# A nanobody interface with mycothiol acetyltransferase

## The starting design

The starting design is a 113-residue nanobody that sits against a bacterial mycothiol acetyltransferase using its three CDR loops and part of its framework.

Target: MDIRIKPMESDAEIRGKAYVHWKAWQETYPGLVDQAYLEELTLEKCTDIAFRWPDHILVAKDGEKVVGFVGYGPSWDETLPETGEIYAIYILEAYYGRRVGYALMSAAAQRLSRYEKIAVWVLEGNRRAIGFYRRYGFLPDGTRKQITLGTVNTEIRMILSEKPQSDFDDVREEN

Starting nanobody: DVQLQASGGGSVQAGGSLRLSCVASQNVSDFYRIGWYRQVPGSQRERVALISYGIPSYAGSVEGRFTISRDNAKNSIYLQMNNLKPEDSAVYYCRAANSDDYWGQGTQVTVSS

Co-folded model of the target and the binder:
Amino acid sequence: MDIRIKPMESDAEIRGKAYVHWKAWQETYPGLVDQAYLEELTLEKCTDIAFRWPDHILVAKDGEKVVGFVGYGPSWDETLPETGEIYAIYILEAYYGRRVGYALMSAAAQRLSRYEKIAVWVLEGNRRAIGFYRRYGFLPDGTRKQITLGTVNTEIRMILSEKPQSDFDDVREEN
Amino acid sequence: DVQLQASGGGSVQAGGSLRLSCVASQNVSDFYRIGWYRQVPGSQRERVALISYGIPSYAGSVEGRFTISRDNAKNSIYLQMNNLKPEDSAVYYCRAANSDDYWGQGTQVTVSS
């Protein structure tokens, strides 16, 4: 498997990211997010989102197939000075355990290198994502918020204060 | 340079409604994040509503009462605030981001009991 991480650029990559966005939500959030809300997030909506806001997205590709993506930028938490944020990271389930998540995160962290810290918000019931973030080096800082995705959900904030350095072309994801 | 102009604040009795507007100098669809914050003097700003890559979310304290939206034709971001409580009194600021990060000037909301 030869996974390449790059900025999202071509129409094919944008459509691939849209598919990952839609599919990963359908794979991840049953039982965690309101079912009606999940059904309203159609592939068509994900495609519109991907074409409308293509910037600050890295894609993971297996050959020409987009198998994952990460969105990143500055933190919007005013209590976190000098902090970047991972807005979203998703990988097709068939690609779990193949270092794709670690490679995406490492590439996003390099794009966020001007920040002292990186934050992520994660649904408290999403044990797989929390485990992934913890293995990468994120730690909960005790902060919680409620968000509404159809119904009320709780997110926890996790902070990466010391970024791993990667010299590898691939990085093993531990899940 | 992007400019955000917030308006729609005012005084209202508890239980009432207000609609805040934020007019952008460029197409609001160019921003991957848009949101509303509020600040009471002596406190840090609190994020109350966010649209991130088209997906809205809300702080728990305003859940079910506030709705963020946008109108691309008017280059506007809205915050519909229903069932207002005295603790909602604050200066409300809109925020938008593309490669850069922009804030509106704020609009005062005062809710009397």

Numbering is sequential along each chain, without an antibody scheme. CDR1 and CDR2 meet target Trp53 and Tyr87, while CDR3 and the framework gather around target Trp76 and Glu78. All structures and effects on binding are computed, with outcomes reflecting how a structure prediction model scores the interface. Each step makes substitutions in the nanobody and is compared with the baseline, the best design so far.

## Around target Trp53 and Tyr87

The first step, Y32H, replaces a tyrosine that packs on target Trp53 and Tyr87 and hydrogen-bonds to the latter. Predicted binding is much weaker, and no reliable pose emerges. The smaller, more polar imidazole probably covers these aromatic residues poorly.

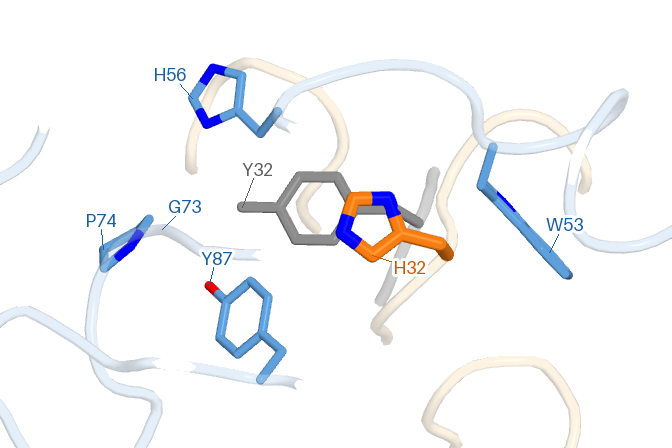
Y32H near target Trp53 and Tyr87, with the old side chain gray, the new one orange and target residues blue. In every panel, a dashed line is a polar contact in that particular model; the description keeps to bonds found in a majority of the models.

In R33K + N98Q, binder Arg33 starts against target Trp76 and Tyr87, salt-bridged to Glu85, while binder Asn98 only grazes target His56. Computed binding goes down sharply, and the model cannot place the nanobody with confidence. Lysine keeps the charge but lacks the flat guanidinium group, a plausible cause, although the two substitutions cannot be separated.

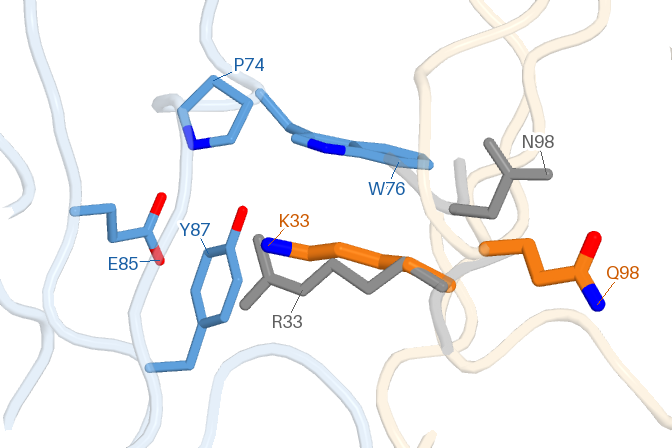
R33K + N98Q, with target Trp76, Glu85 and Tyr87.

G54E adds a side chain where glycine hardly reaches target Trp53. The modelled interaction gets much stronger, and this becomes the baseline. Glu54 packs on target Trp53 and forms a salt bridge with Arg52, which apparently outweighs the like charge of nearby Asp48. The contacts also shift: binder Ile55 gains target Ile147 and Leu149, and binder Pro56 makes a backbone hydrogen bond with target Thr148. Binder Phe31 loses its backbone bond to target Trp53, and binder Tyr53 and Arg70 leave target Tyr87 and Trp53, respectively.

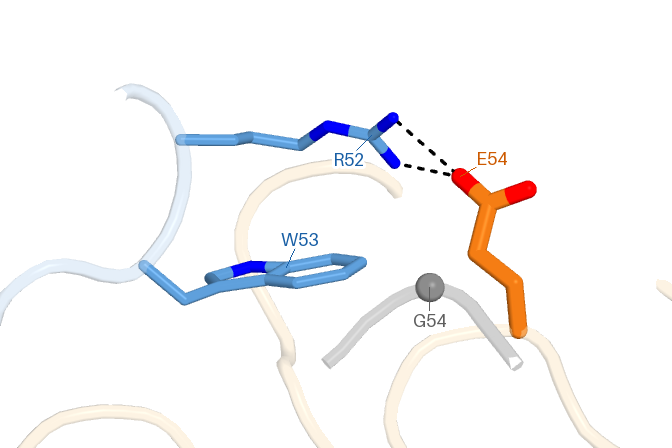
G54E beside target Arg52 and Trp53.

Y53I exchanges the binder tyrosine lying on target Trp53 for a branched aliphatic residue. The variant is far inferior by the score. Isoleucine retains that contact and adds target Ile49, so the loss may reflect a preference for a broad ring here.

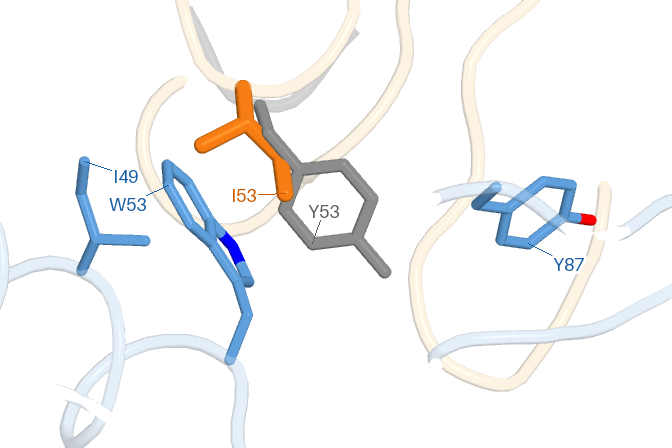
Y53I with target Ile49, Trp53 and Tyr87.

R33W puts an indole in place of the arginine that contacts target Trp76, Tyr87 and Glu85. Predicted binding is greatly reduced, with no dependable pose. Tryptophan is flat, but it cannot form the salt bridge and may be too bulky.

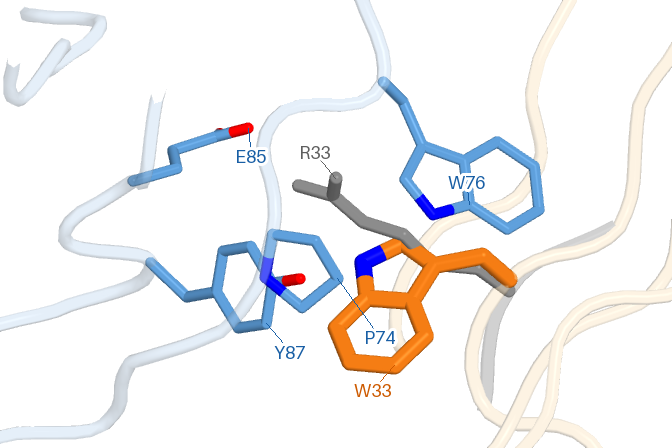
R33W laid onto the baseline pose, with target Trp76, Glu85 and Tyr87.

D30N + I34V alters two CDR1 residues that merely brush target Trp53 and Trp76, respectively. Predicted binding is essentially unchanged, and neither is kept. Asn30 gains a backbone hydrogen bond to target Trp53 while Val34 remains marginal, suggesting that the bond adds little.

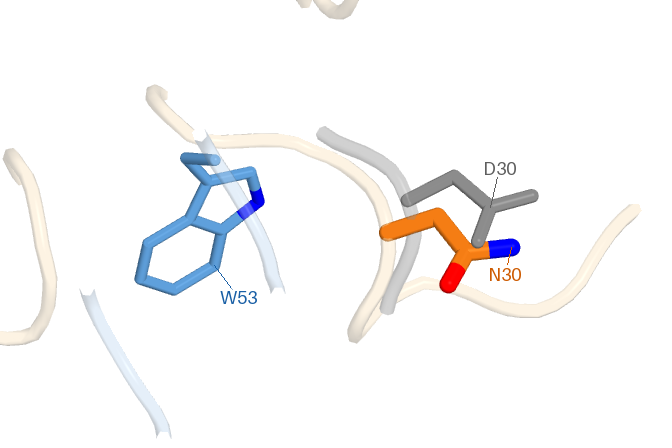
D30N beside target Trp53.

## Target Trp76 and the strand at Ile147

A97R lengthens a CDR3 alanine that packs on target Trp76. Computed binding drops steeply, and the pose becomes uncertain. A long cation probably lacks room here, particularly with binder Arg33 and Arg95 already on the same tryptophan.

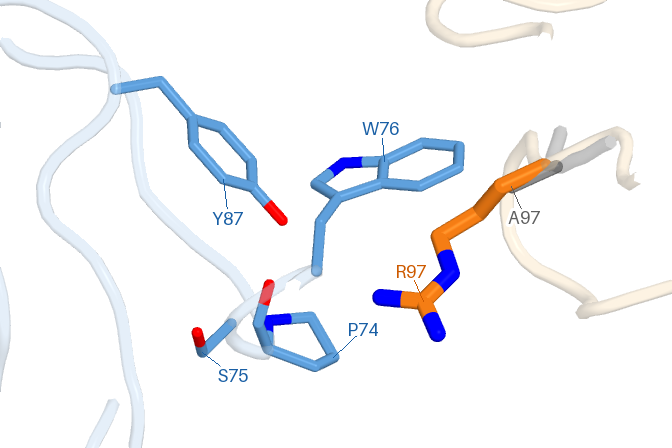
A97R with target Pro74, Ser75, Trp76 and Tyr87.

R33I offers a short hydrophobic side chain to target Trp76, Tyr87 and Glu85, the partners of binder Arg33. The modelled interaction gets much weaker, again without a trustworthy pose. Together with the lysine and tryptophan variants, this suggests that the site needs arginine's combination of reach, charge and flatness.

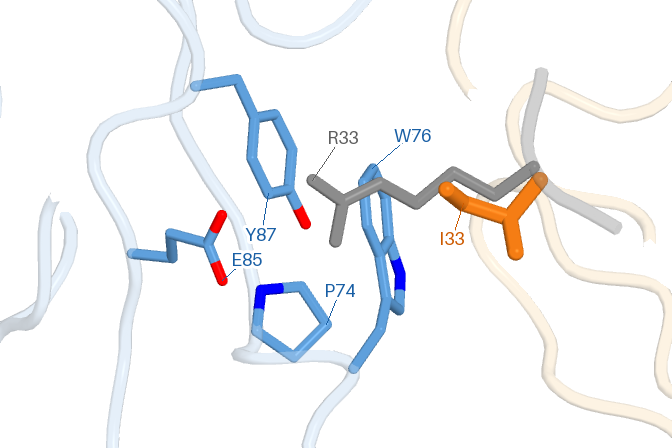
R33I with target Trp76, Glu85 and Tyr87.

S57A removes the hydroxyl from a serine resting on target Lys145 and Ile147. Predicted binding is weaker. Alanine keeps only Ile147, and binder Gln44 and Trp103 lose target Thr79 and Glu78, although binder Tyr53 regains target Tyr87. A small polar group may better suit this spot beside a lysine.

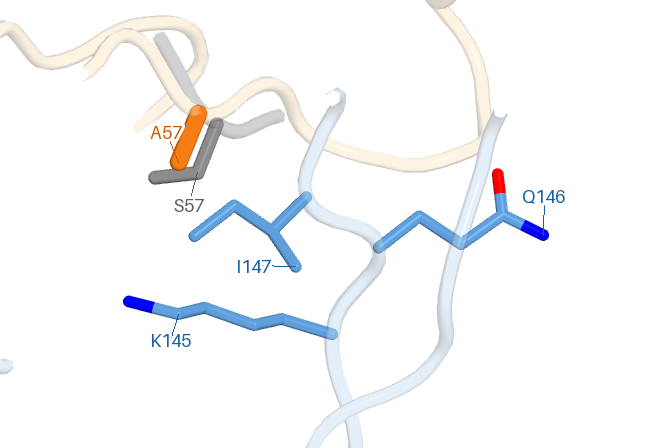
S57A against target Lys145, Gln146 and Ile147.

## The two tryptophan faces, target Trp53 and Trp76

In D30Y + Y32W, the outgoing aspartate scarcely touches target Trp53, and the outgoing tyrosine packs on Trp53 and Tyr87. The pair is superior by the score and joins G54E in the baseline. Trp32 keeps both partners, perhaps covering them more fully, and Tyr30 makes a backbone hydrogen bond to target Trp53. Asn30 made that bond without evident benefit, so added aromatic surface is the likelier explanation, but neither substitution can be credited alone.

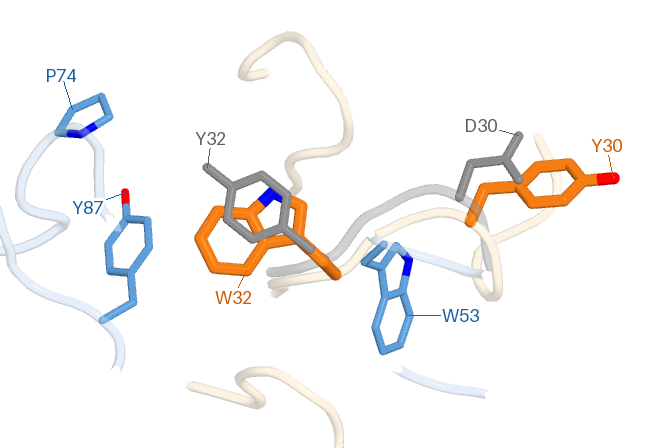
D30Y + Y32W with target Trp53, Pro74 and Tyr87.

F31E places an acid where phenylalanine now has only a glancing contact with target Trp53. Predicted binding is much weaker, and no convincing pose is found. So slight a contact does not explain the loss; the ring may instead support the shape of CDR1.

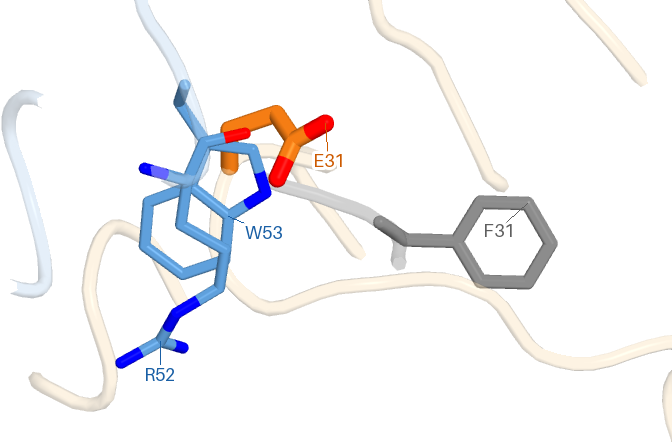
F31E laid onto the baseline pose, with target Arg52 and Trp53.

A96T enlarges a CDR3 alanine at the fringe of target Trp76. Computed binding goes down. Threonine is equally peripheral, and binder Pro56 loses its packing on target Thr148, but the local contacts offer no clear reason.

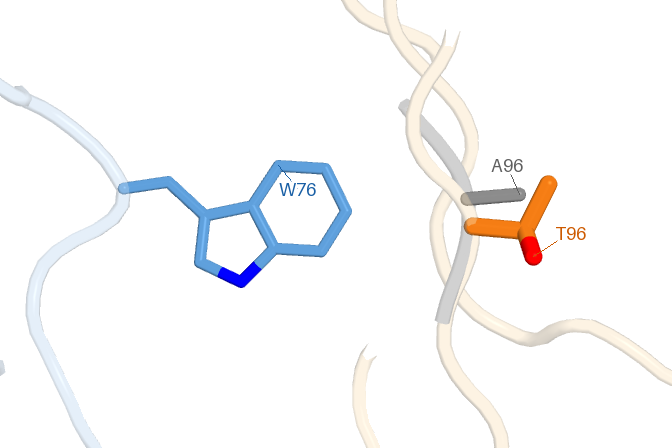
A96T near target Trp76.

Y53I is now made in the Tyr30/Trp32 baseline, where binder Tyr53 still lies on target Trp53. Predicted binding is strongly reduced. Isoleucine again contacts target Ile49 and Trp53, and the salt bridge from binder Arg47 to target Asp77 disappears. The same result in two backgrounds supports a preference for the ring.

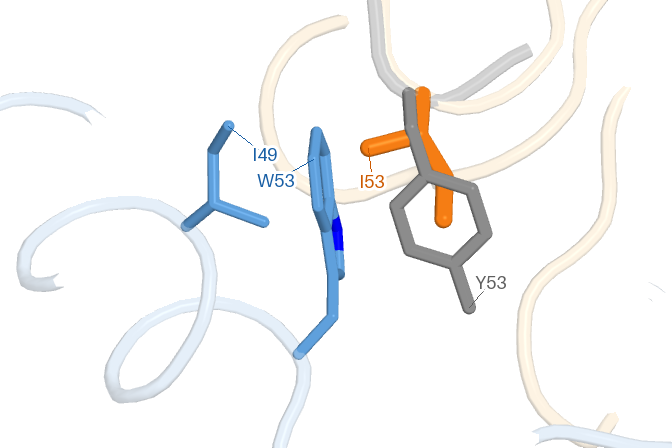
Y53I with target Ile49 and Trp53.

## CDR2, CDR1 and the surrounding surface

I55V shortens an isoleucine that at this point spans target Trp25, Ile147 and Leu149. The modelled interaction gets weaker. Valine holds Ile147 and Leu149 but misses Trp25, so the extra carbon probably helps fill this hydrophobic patch.

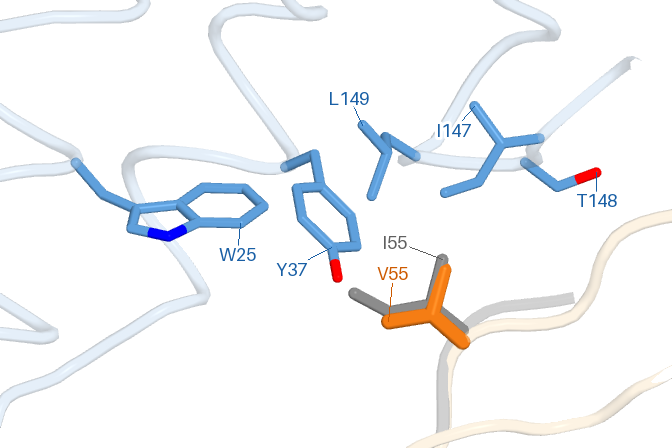
I55V among target Trp25, Ile147 and Leu149.

P56K replaces a proline that both packs on target Thr148 and shares a backbone hydrogen bond with it. The variant is inferior by the score. The bond survives, but the packing is lost, as is the salt bridge from binder Arg47 to target Asp77. Proline's ring may supply both contact surface and loop rigidity.

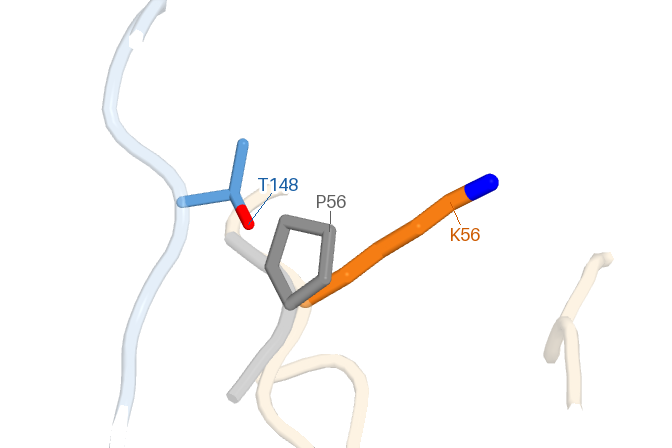
P56K beside target Thr148.

W32T + D101T removes the indole on target Trp53 and Tyr87 together with a CDR3 aspartate that skims target Trp76. Computed binding falls heavily, leaving the pose unresolved. Loss of the large ring would agree with the Y32H result, though D101T may contribute.

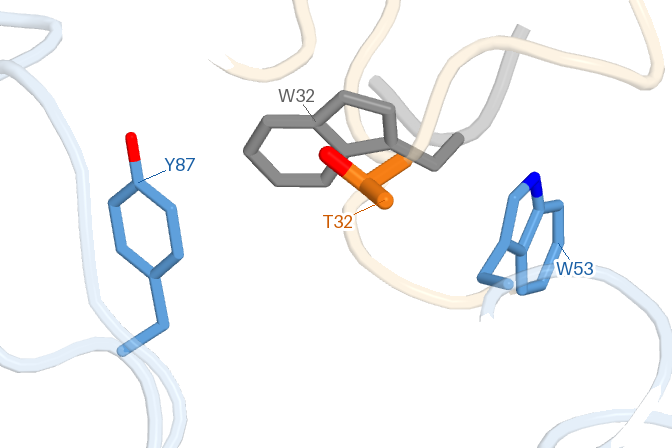
W32T with target Trp53 and Tyr87.

L50M substitutes an unbranched side chain for a leucine packed on target Trp76. Predicted binding is improved, and the substitution is kept. Met50 maintains the contact, and binder Arg47 gains a hydrogen bond to the backbone of target Trp76. Flexible methionine may fit the indole better and let the arginine settle closer.

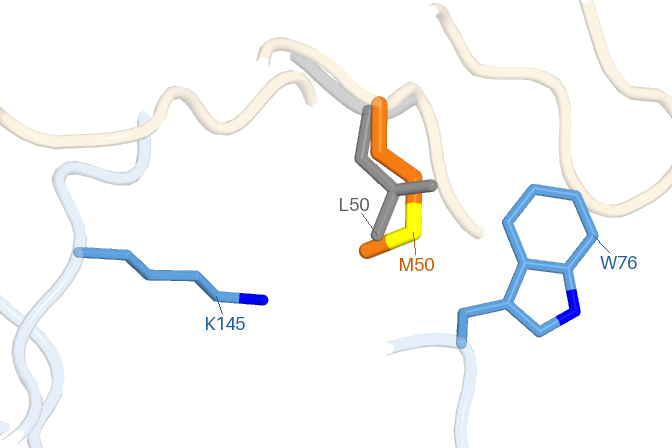
L50M with target Trp76 and Lys145.

## What the target asks of a binder

The best design carries D30Y + Y32W + L50M + G54E. Its predicted binding is much stronger than that of the start, and its interface is modelled with confidence.

Final nanobody: DVQLQASGGGSVQAGGSLRLSCVASQNVSYFWRIGWYRQVPGSQRERVAMISYEIPSYAGSVEGRFTISRDNAKNSIYLQMNNLKPEDSAVYYCRAANSDDYWGQGTQVTVSS

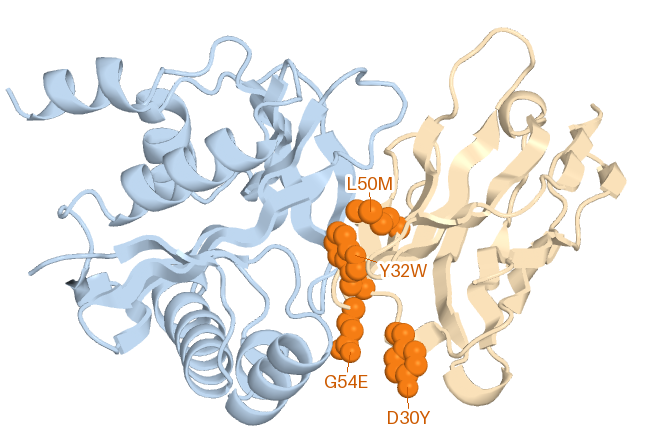
The final complex, with the target pale blue, the binder pale orange and side chains that differ from the start as orange spheres.

Around target Trp53 and Tyr87, the predictions favor large aromatics at binder positions 32 and 53, with Tyr30 accompanying Trp32 and Phe31 retained. They also favor arginine at 33 to reach target Glu85, and glutamate at 54, opposite target Arg52, gives the largest computed gain.

At target Trp76, they favor methionine at binder position 50 and alanine at 96 and 97. Binder Tyr37, Arg47 and Arg95 also lie on this tryptophan, the arginines pairing with target Asp77 and Glu78, but these positions are untested. Along target Lys145 to Leu149, the preferred binder residues are hydrophobic Ile55, rigid Pro56 and small, polar Ser57.

The predictions argue against replacing Arg33, shrinking the side chains at 32, 53 or 55, putting an acid at 31, or adding bulk at 96 and 97.